# Reading a nanobody interface on Mycobacterium TetR

The target is the regulatory protein TetR from Mycobacterium, and the chain here may be only one domain of it. Proteins of the TetR family typically bind DNA and switch genes off.

Target sequence: MNANLASVSPQQAVSRKAAAAATRTKLIESGLRLAERTGLTGLSVNLLVDEAGMSKGSFFHHFGDRASYLLALHREFHDRIAEHIDEALVDLPPGRERLMTGARVYLDICLQQRGIRALLLEARAEPAVAQEIGRRNADFARKFKPDFEALGRQYPMESAQLLAAMTAEAALIELGTGSAMESVRTALAEFIR

The binder is a nanobody, a single antibody domain. Both chains are numbered sequentially from their first residue.

Starting binder sequence: QVQLVESVGGLVQPGDSLRLSCAASGPGFEKLSFAWFRQVPGKEREFVSHIGSDGKTKYADSVEGRFTISRDSAKRTVYLQMNTLAPEDTAAYYCAAAYYEKGYSGGLTLQWSWGQGTLVTVSS

This is the structural model for those sequences.
């Protein structure tokens, strides 16, 4: 019999927190893998917990419901994209090159991980995910406003907001064809010019 | 948030040295990373050097061995020491800083601030 949870030491509480974080991460990783194999319509809580080697009870303990899980997947996917974008920008001058590179990295990752991208399109129906998309678009605009300033744009914040929307739509179009589309990427480049 | 002011540049002769400085105002100097870029008139800006918050440095091939980036926390200033200057080093030099701030999504987002630039002319 394990000790009563009320007697847990600070050291044991830190270990339980670390174990809980690892469990949450494992469920997120399993969802990302599962989305690639089965696509959007194949993802279920049963398949997810089987992939992770966990119980339904554990899933609901960590996430509460499917909507909260979809929000967590959305955050993880986009955090990874943001990291790749930031790495690609470090040596680039302000303006066109940074804007084009940010868009290209986003689109390339969305093509590489089409299953996750398709899942996140369905997830947009969840209010929490819709709010998160709005917040991330605002963060995107703040990040790239200086690049539009370097281009001499009269409305650099609005240009960055429009670029966020155009890039998301470009990813949707490329998801539909399953490949990079030169015409769509050229249209983005013309807007950034 | 973070504001950057470059020193006045100058006109120098080939072979001369020049030190540029970039004063950073705003919180969190120790957590910033900094870069120098330059722009030859009529050309696109190019990377020159970067220094991370951990002190690690990186240089473009064209300046490695001649230019040195450094930072001084007490003075809240980043420097670019440019030695053995040549006419091809003539450009407007821009200081940049990268920093994390809390975004609307609640996570940290990486942001950049850019200086207005300072002209360095190396006479031929």
């Amino acid at each position: 019999m394990n000790a009563n949870l009320a007697s847990v030491s600070p050291q044991q509480a830190v270990s339980r927190k670390a174990a809980a974080a690892a469990t949450r991460t494992k469920l997120i990783e399993s969802g990302l893998r599962l989305a690639e194999r089965t696509g959007l319509t194949g993802l279920s809580v049963n398949l997810l917990v089987d992939e992770a080697g966990m119980s339904k009870g554990s899933f609901f303990h960590h996430f509460g419901d499917r909507a909260s899980y979809l929000l967590a997947l959305h955050r993880e996917f986009h955090d990874r994209i943001a990291e790749h974008i930031d790495e690609a920008l470090v040596d680039l001058p302000p303006g066109r090159e940074r804007l084009m590179t940010g868009a290209r990295v986003y689109l390339d990752i969305c093509l590489q991980q089409r299953g996750i991208r398709a899942l996140l399109l369905e997830a947009r129906a969840e209010p929490a995910v819709a709010q998160e998309i709005g917040r991330r678009n605002a963060d995107f605009a703040r990040k790239f406003k200086p690049d539009f300033e370097a281009l001499g744009r009269q409305y650099p914040m609005e240009s960055a907001q429009l670029l966020a929307a155009m890039t998301a739509e470009a990813a949707l179009i490329e998801l539909g064809t399953g490949s990079a589309m030169e015409s769509v990427r050229t249209a983005l480049a013309e807007f950034i010019r | 948030q973070v504001q950057l002011v470059e020193s006045v540049g100058g006109l120098v002769q080939p072979g001369d040295s020049l030190r540029l400085s970039c004063a950073a105002s705003g919180p969190g100097f120790e957590k910033l990373s900094f870069a120098w870029f330059r722009q030859v008139p009529g050309k696109e800006r190019e990377f020159v050097s970067h220094i991370g918050s951990d002190g690690k440095t990186k240089y473009a091939d064209s300046v490695e061995g001649r230019f040195t980036i450094s930072r001084d926390s007490a003075k809240r200033t980043v420097y670019l020491q440019m030695n053995t200057l040549a006419p091809e080093d003539t450009a407007a030099y821009y200081c940049a800083a990268a920093y994390y701030e809390k975004g609307y999504s609640g996570g940290l987002t990486l942001q950049w601030s850019w200086g207005q630039g300072t002209l360095v002319t190396v006479s031929s």

The site on the target has two main parts. One is a loop, D91 to P94, with V90 beside it; the binder's F37, R45, F47, H50, K58 and W114 sit here. The other is a helix carrying R135, D139, R142 and K143, met by the binder's third variable loop, CDR3. So the surface mixes greasy patches with charges of both signs. All structures and binding effects below are calculated, not measured, and only experiments could confirm them.

Each step changes the working design, the best version so far. Cover the answer and guess first.

## The CDR3 loop over the D139 helix

Step 1 makes one change, G to P at position 103 in CDR3. The binder's G103 only grazes the target's D139 and R142. How should this variant be ranked against the working design for binding?

Prediction: below it. The model finds no placement it trusts, so there are no new contacts to read. Proline is much stiffer than glycine, and this part of the loop may need glycine's freedom.

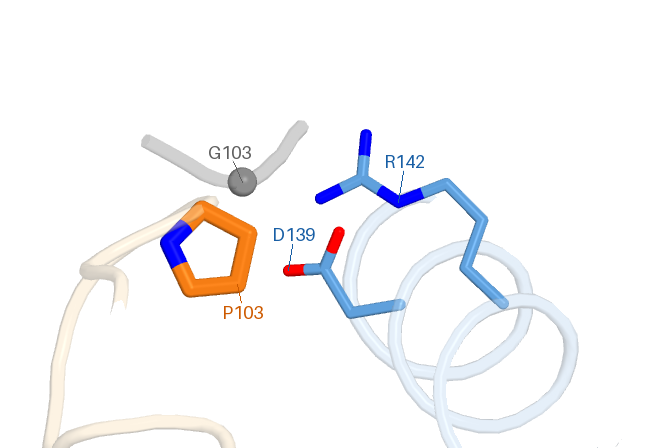
Close-up of G to P at position 103, laid onto the earlier design's pose, with target residues D139 and R142; the old side chain is gray, the new one orange and the target blue. The close-ups each come from a single predicted structure, whose polar contacts are dashed; the text counts only contacts that most of the models share.

Step 2 returns to the working design and makes four CDR3 changes: Y to Q at position 104, T to N at 109, Q to Y at 111 and W to Y at 112. Y104 lies against R135, A138, D139 and R142, and its backbone hydrogen-bonds to D139. T109 rests on D139, Q111 skims D139, R142 and K143, and W112 covers V90 and R98. Does this set cost us anything in binding?

Prediction: yes, binding is lost. No reliable pose emerges. Two broad aromatic contacts are altered at once, which may matter, but the four changes cannot be told apart.

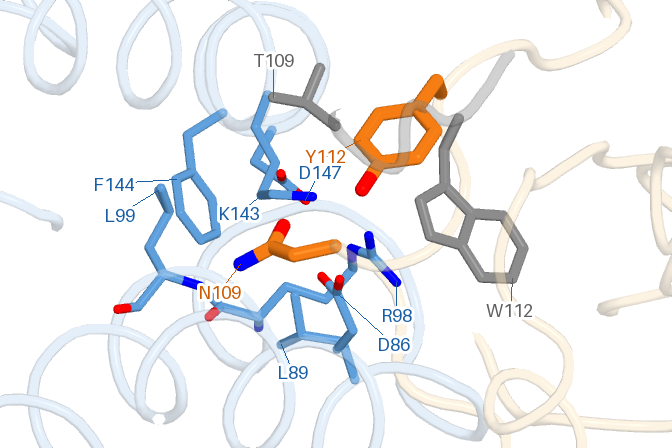
Close-up of W to Y at position 112 and T to N at 109, laid onto the earlier design's pose, with target residues D86, L89, R98, L99, K143, F144 and D147.

Step 3, again from the working design, is S to P at position 105. S105 has two hydrogen bonds to D139, one of them from its backbone. Does the change weaken binding?

Prediction: yes, it does. The modelled complex is no longer dependable. Proline removes serine's polar side chain and stiffens a backbone that was itself in contact, a likely reason for the drop.

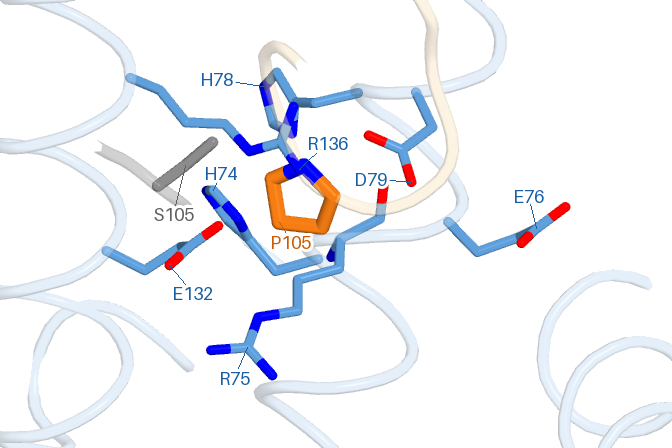
Close-up of S to P at position 105, laid onto the earlier design's pose, with target residues H74, R75, E76, H78, D79, E132 and R136.

Step 4 is E to V at position 101. E101 forms a salt bridge with the target's R142, and valine has no charge to replace it. Would this be a step backward?

Prediction: no, more like standing still. V101 holds no steady contact and the binder shifts. F47 and H50 now reach P93, and H50 also meets D91, while F37 loses L92, R45 loses P94 and F47 loses D91. The new contacts may offset the lost salt bridge. With no gain, the working design keeps E101.

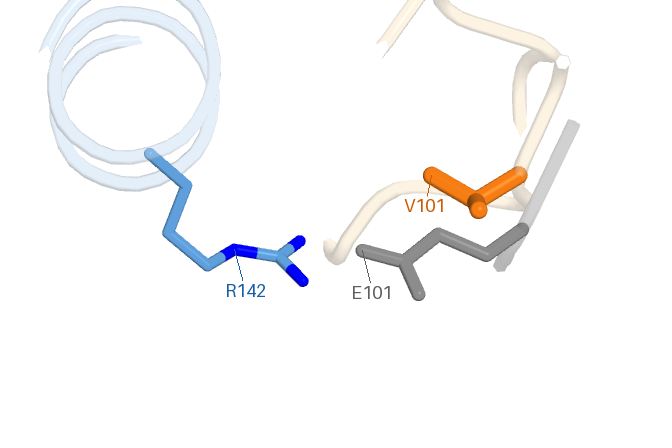
Close-up of E to V at position 101, with target residue R142.

Step 5 is Q to R at position 111, where Q111 brushes D139, R142 and K143. How should the variant be ranked against the working design?

Prediction: below it. No pose can be relied on. Arginine brings a positive charge towards R142 and K143, which are also positive, so repulsion is a plausible cause.

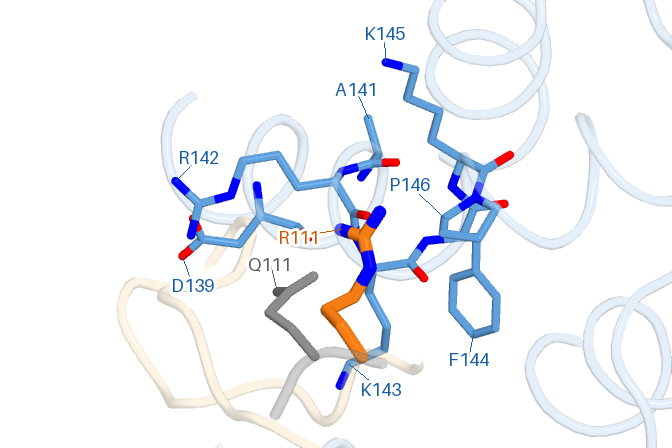
Close-up of Q to R at position 111, laid onto the earlier design's pose, with target residues D139, A141, R142, K143, F144, K145 and P146.

Step 6 stays at the same position with Q to L at 111, replacing a polar side chain with a greasy one of similar length. Does it cost us anything?

Prediction: no, it gains binding, and by a large margin. L111 now nestles against R142 and K143, probably using the carbon-rich stretches of those side chains. The binder also resettles: E44 meets L151, and R45 contacts A150, including a hydrogen bond between the two backbones. F37 gives up L92, R45 gives up P94 and F47 gives up D91. This variant becomes the working design.

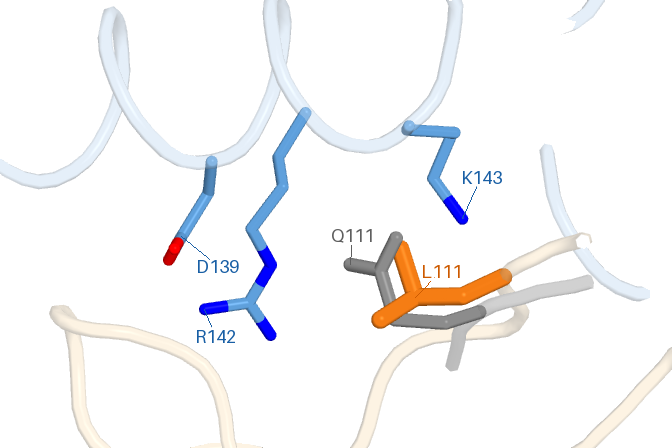
Close-up of Q to L at position 111, with target residues D139, R142 and K143.

Step 7 starts from that new working design and makes Y to E at position 104. Y104 lies against R135, A138, D139 and R142, with a backbone hydrogen bond to D139. Does the change weaken binding?

Prediction: yes, it does. E104 keeps R135, A138 and the backbone bond, but no longer rests on D139 or R142. Elsewhere, E44 loses L151 and R45 loses its backbone bond to A150, although F37 regains D91 and L92. Glutamate lacks the aromatic ring and puts a negative charge near D139, either of which could hurt.

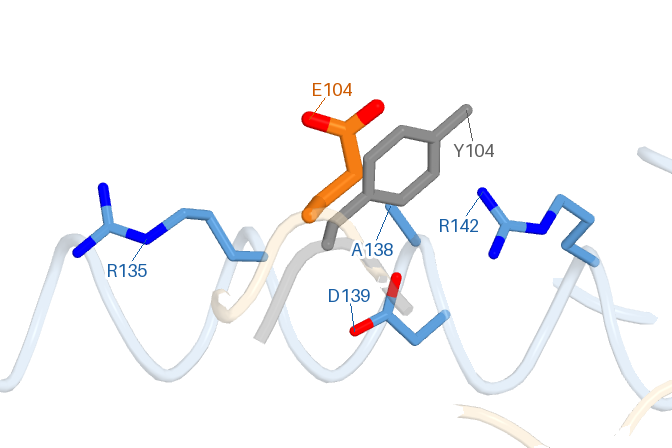
Close-up of Y to E at position 104, with target residues R135, A138, D139 and R142.

Step 8 makes four changes to the working design: G to R at position 103, Y to F at 104, L to I at 108 and T to E at 109. G103 grazes D139 and R142, Y104 is as before, L108 grazes D86, and T109 hydrogen-bonds to K143. Would this be a step backward?

Prediction: yes, binding worsens greatly. The model settles on no credible pose. E109 might look well matched to positive K143, yet that does not rescue the set, and no single change can be blamed.

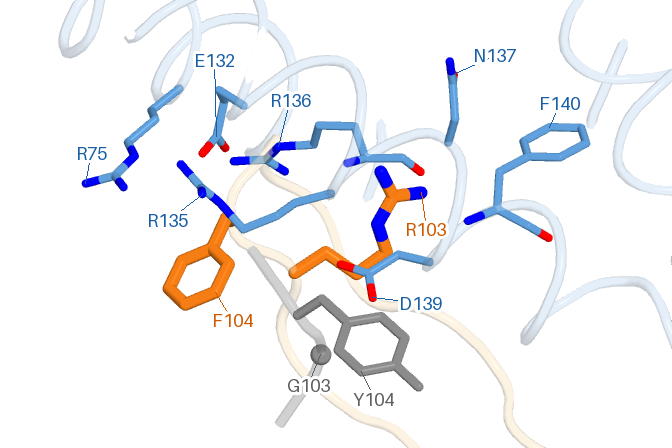
Close-up of Y to F at position 104 and G to R at 103, laid onto the earlier design's pose, with target residues R75, E132, R135, R136, N137, D139 and F140.

Step 9 tests position 103 alone, G to E, beside D139 and R142. How should it be ranked against the working design?

Prediction: far below it. Again the pose is untrustworthy. A negative side chain arriving near negative D139 is a reasonable suspect.

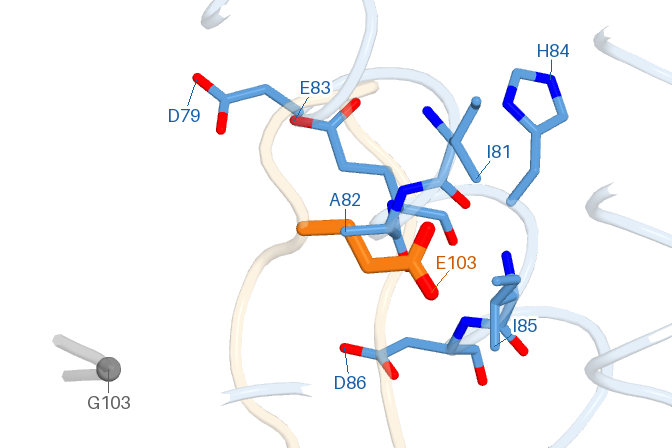
Close-up of G to E at position 103, laid onto the earlier design's pose, with target residues D79, I81, A82, E83, H84, I85 and D86.

## CDR1 and CDR3 together

Step 10 makes four changes to the working design: K to N at position 31 and S to P at 33, both in CDR1, plus G to H at 103 and L to Y at 108 in CDR3. K31 and S33 have no steady contact, while G103 and L108 only graze the target. Does the set cost us anything?

Prediction: no, it gains binding. H103 hydrogen-bonds to D139, a natural partner for a polar ring. P33 and Y108 make only light contact, and N31 makes none. S53 gains a hydrogen bond to D91. Y104 turns to E132, with packing and a hydrogen bond, but gives up A138 and D139. The credit belongs to the set, which becomes the working design.

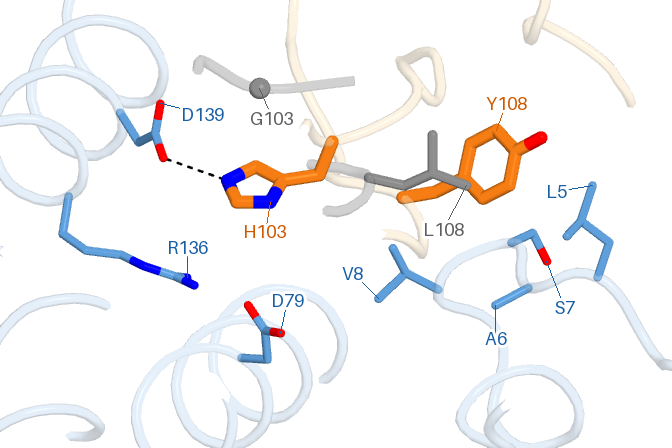
Close-up of G to H at position 103 and L to Y at 108, with target residues L5, A6, S7, V8, D79, R136 and D139.

Step 11 changes four CDR3 residues of this newer design: Y to D at position 99, Y to I at 108, T to Q at 109 and L to E at 111. Y99 skims R142, Y108 skims D86, T109 hydrogen-bonds to K143, and L111 rests on K143. Does the set weaken binding?

Prediction: yes, severely. No pose earns confidence. The greasy contact of L111 is among the things replaced, but the loss cannot be pinned on one change.

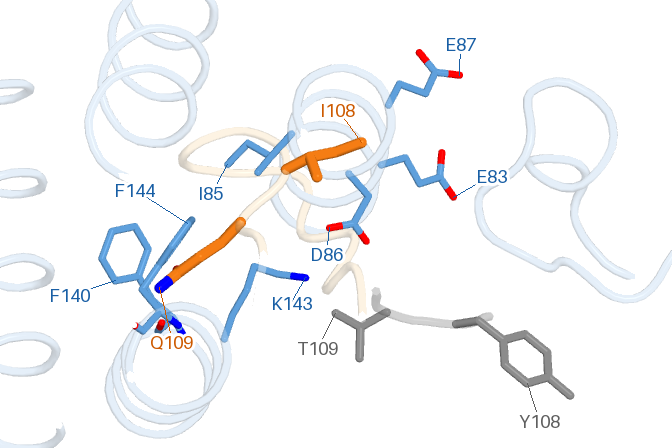
Close-up of Y to I at position 108 and T to Q at 109, laid onto the earlier design's pose, with target residues E83, I85, D86, E87, F140, K143 and F144.

Step 12 is L to F at position 111, greasy for greasy, where L111 sits on K143. Would this be a step backward?

Prediction: yes, binding worsens greatly, and the pose becomes unreliable. Phenylalanine is bulkier and more rigid than leucine, so size or shape may be the trouble.

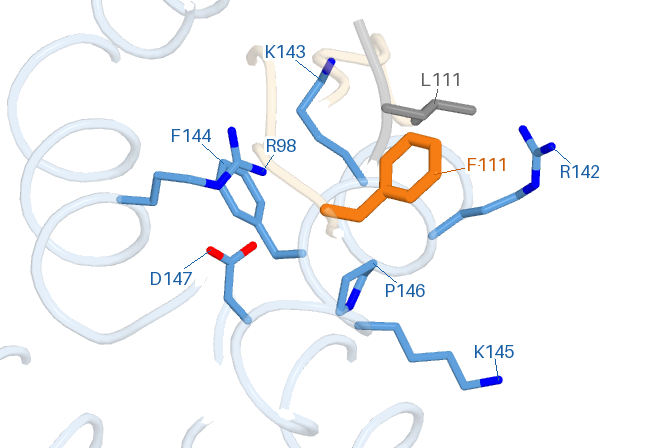
Close-up of L to F at position 111, laid onto the earlier design's pose, with target residues R98, R142, K143, F144, K145, P146 and D147.

Step 13 is Y to L at position 108, where Y108 lightly meets D86. How should it be ranked against the working design?

Prediction: level with it. L108 makes the same light contact, so little seems to depend on this side chain. The working design keeps Y108.

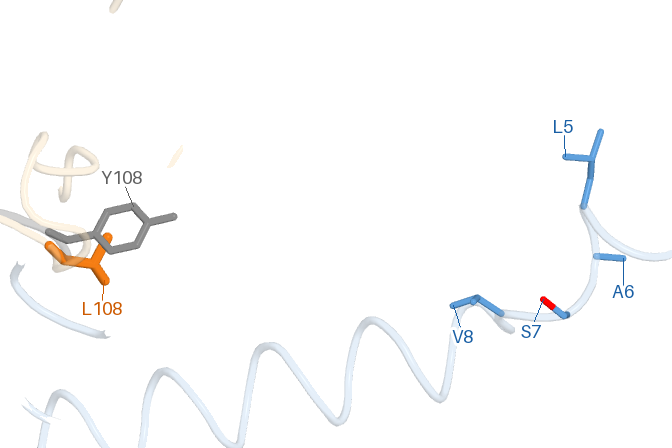
Close-up of Y to L at position 108, with target residues L5, A6, S7 and V8.

## CDR2 at D91, and back to CDR3

Step 14 is G to S at position 52 in CDR2, where G52 grazes D91. Does it cost us anything?

Prediction: no cost; binding holds. S52 sits more fully against D91, and the binder's D54 no longer crowds that residue with its like charge. These local improvements do not lift the ranking, and the contacts do not say why. G52 stays.

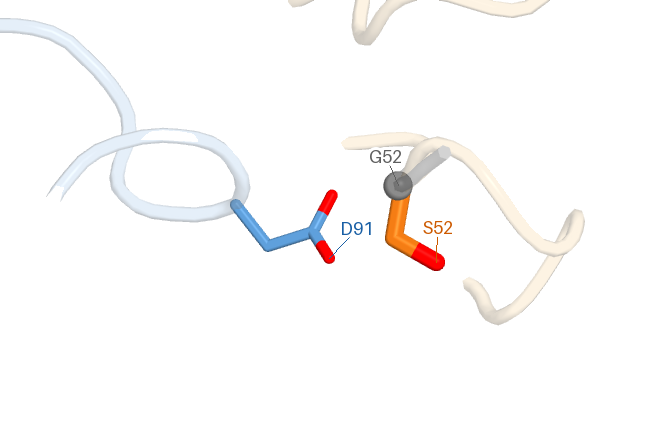
Close-up of G to S at position 52, with target residue D91.

Step 15 makes four changes to the working design: S to K at position 53, S to T at 105, L to A at 111 and W to Y at 112. S53 has backbone and other hydrogen bonding to D91, S105 hydrogen-bonds to D79, L111 rests on K143, and W112 covers P93, P94 and P146. Does the set weaken binding?

Prediction: yes, by a wide margin, with no convincing pose. Alanine and tyrosine offer less greasy surface than leucine and tryptophan, which may contribute, but the changes are not separated.

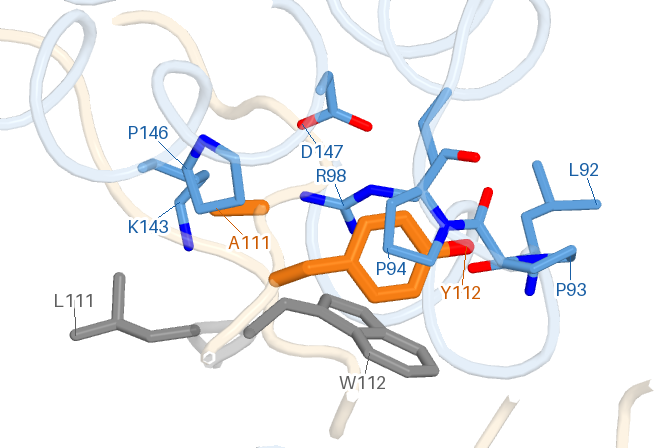
Close-up of W to Y at position 112 and L to A at 111, laid onto the earlier design's pose, with target residues L92, P93, P94, R98, K143, P146 and D147.

Step 16 is Y to F at position 108, removing only the hydroxyl of a residue that grazes D86. Would this be a step backward?

Prediction: no, more like standing still. F108 makes the same slight contact, so the hydroxyl appears to add little. Y108 stays.

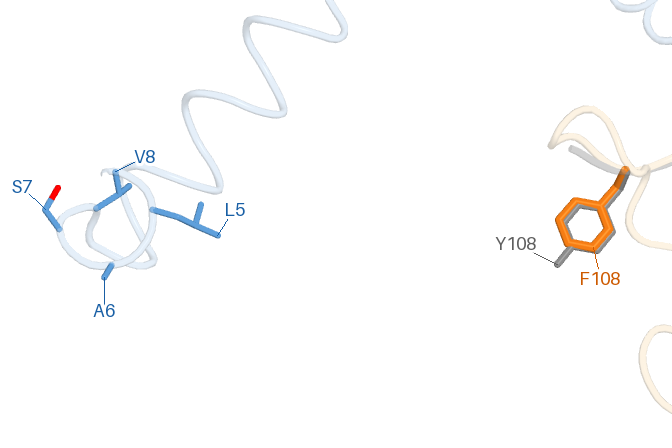
Close-up of Y to F at position 108, with target residues L5, A6, S7 and V8.

Step 17 combines H to Y at position 50, G to N at 52, Y to F at 99 and L to T at 110. H50 touches D91 and P93, G52 grazes D91, and Y99 grazes R142. L110 packs against D86 and V90, and its backbone hydrogen-bonds to D86 and K143. How should the set be ranked against the working design?

Prediction: far below it, despite some new contacts. Y50 adds L92 and a hydrogen bond to D91's backbone, N52 rests on D91, and K58 pairs with E97. But T110 keeps only a backbone bond, now to R98, F99 touches nothing steadily, and E44 loses R96 and L151. Losing greasy packing at 110 may count, though the set hides each share.

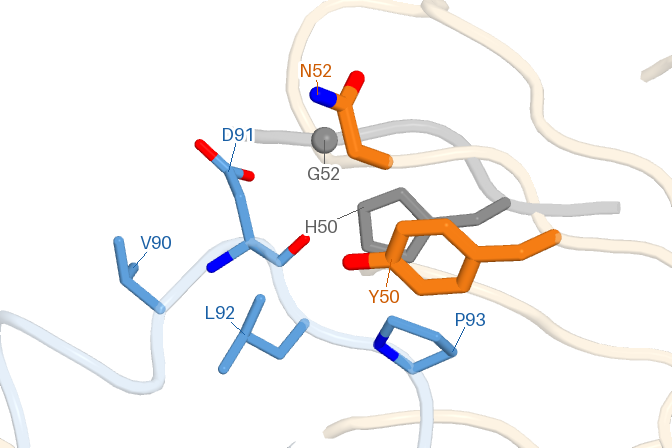
Close-up of H to Y at position 50 and G to N at 52, with target residues V90, D91, L92 and P93.

Step 18 combines S to N at position 53, E to D at 101, G to A at 106 and L to F at 110. S53 bonds to D91, E101 pairs with R142, G106 has no steady contact, and L110 is as just described. Does the set cost us anything?

Prediction: yes, much binding is lost, and no pose is dependable. Aspartate is shorter than glutamate and phenylalanine bulkier than leucine, so either may fit poorly, but nothing here isolates them.

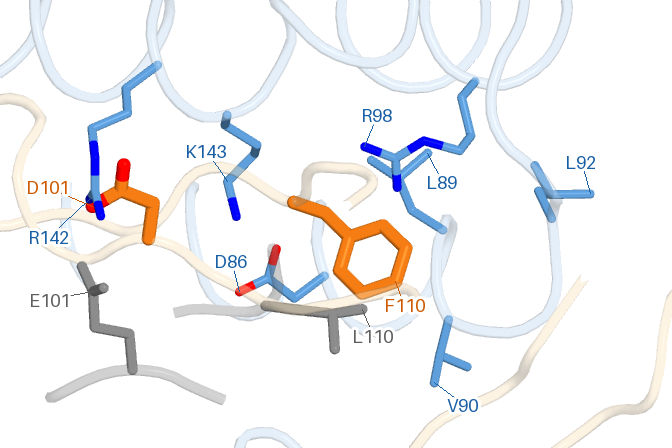
Close-up of L to F at position 110 and E to D at 101, laid onto the earlier design's pose, with target residues D86, L89, V90, L92, R98, R142 and K143.

## The whole interface

The best design overall is the one from step 10, carrying L111 from step 6 plus N31, P33, H103 and Y108. It is predicted to bind far better than the start.

Final binder sequence: QVQLVESVGGLVQPGDSLRLSCAASGPGFENLPFAWFRQVPGKEREFVSHIGSDGKTKYADSVEGRFTISRDSAKRTVYLQMNTLAPEDTAAYYCAAAYYEKHYSGGYTLLWSWGQGTLVTVSS

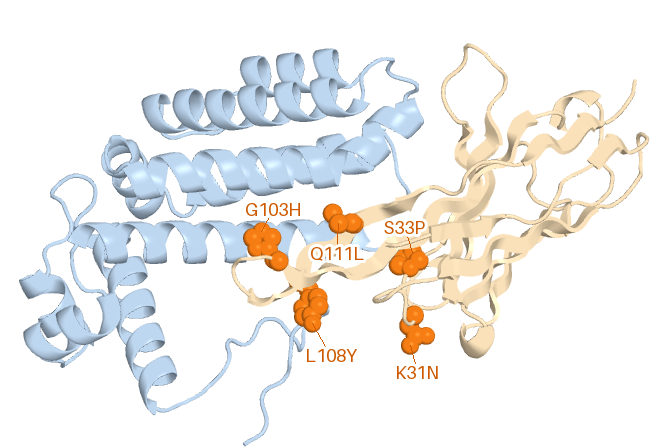
The whole final complex, with the target pale blue, the binder pale orange and the side chains that differ from the start shown as orange spheres.

## What this target wants from a binder

The predictions favor leucine at position 111, against K143: greasy, but not bulky. Arginine and phenylalanine each fall behind on their own, while tyrosine, glutamate and alanine do so only in mixed sets. At 104 they favor tyrosine, now beside E132 and R135; glutamate alone is worse. Position 105 suits serine and not proline.

Near D139, avoid glutamate or proline at 103. Histidine looks promising there, with a hydrogen bond to D139, but it arrived with three other changes. Tryptophan at 112 and leucine at 110 cover greasy ground around the prolines and V90, and S53 and T109 bond to D91 and K143. Every set that altered any of these four ranked lower, so keeping them is prudent, not proven.

Some positions are forgiving. Position 108 accepts tyrosine, leucine or phenylalanine, and 52 accepts glycine or serine. The salt bridge from E101 to R142 could be dropped without predicted loss, at least in the starting design. The framework residues F37, E44, R45, F47 and W114 also line the interface, but were never changed, so their importance remains untested.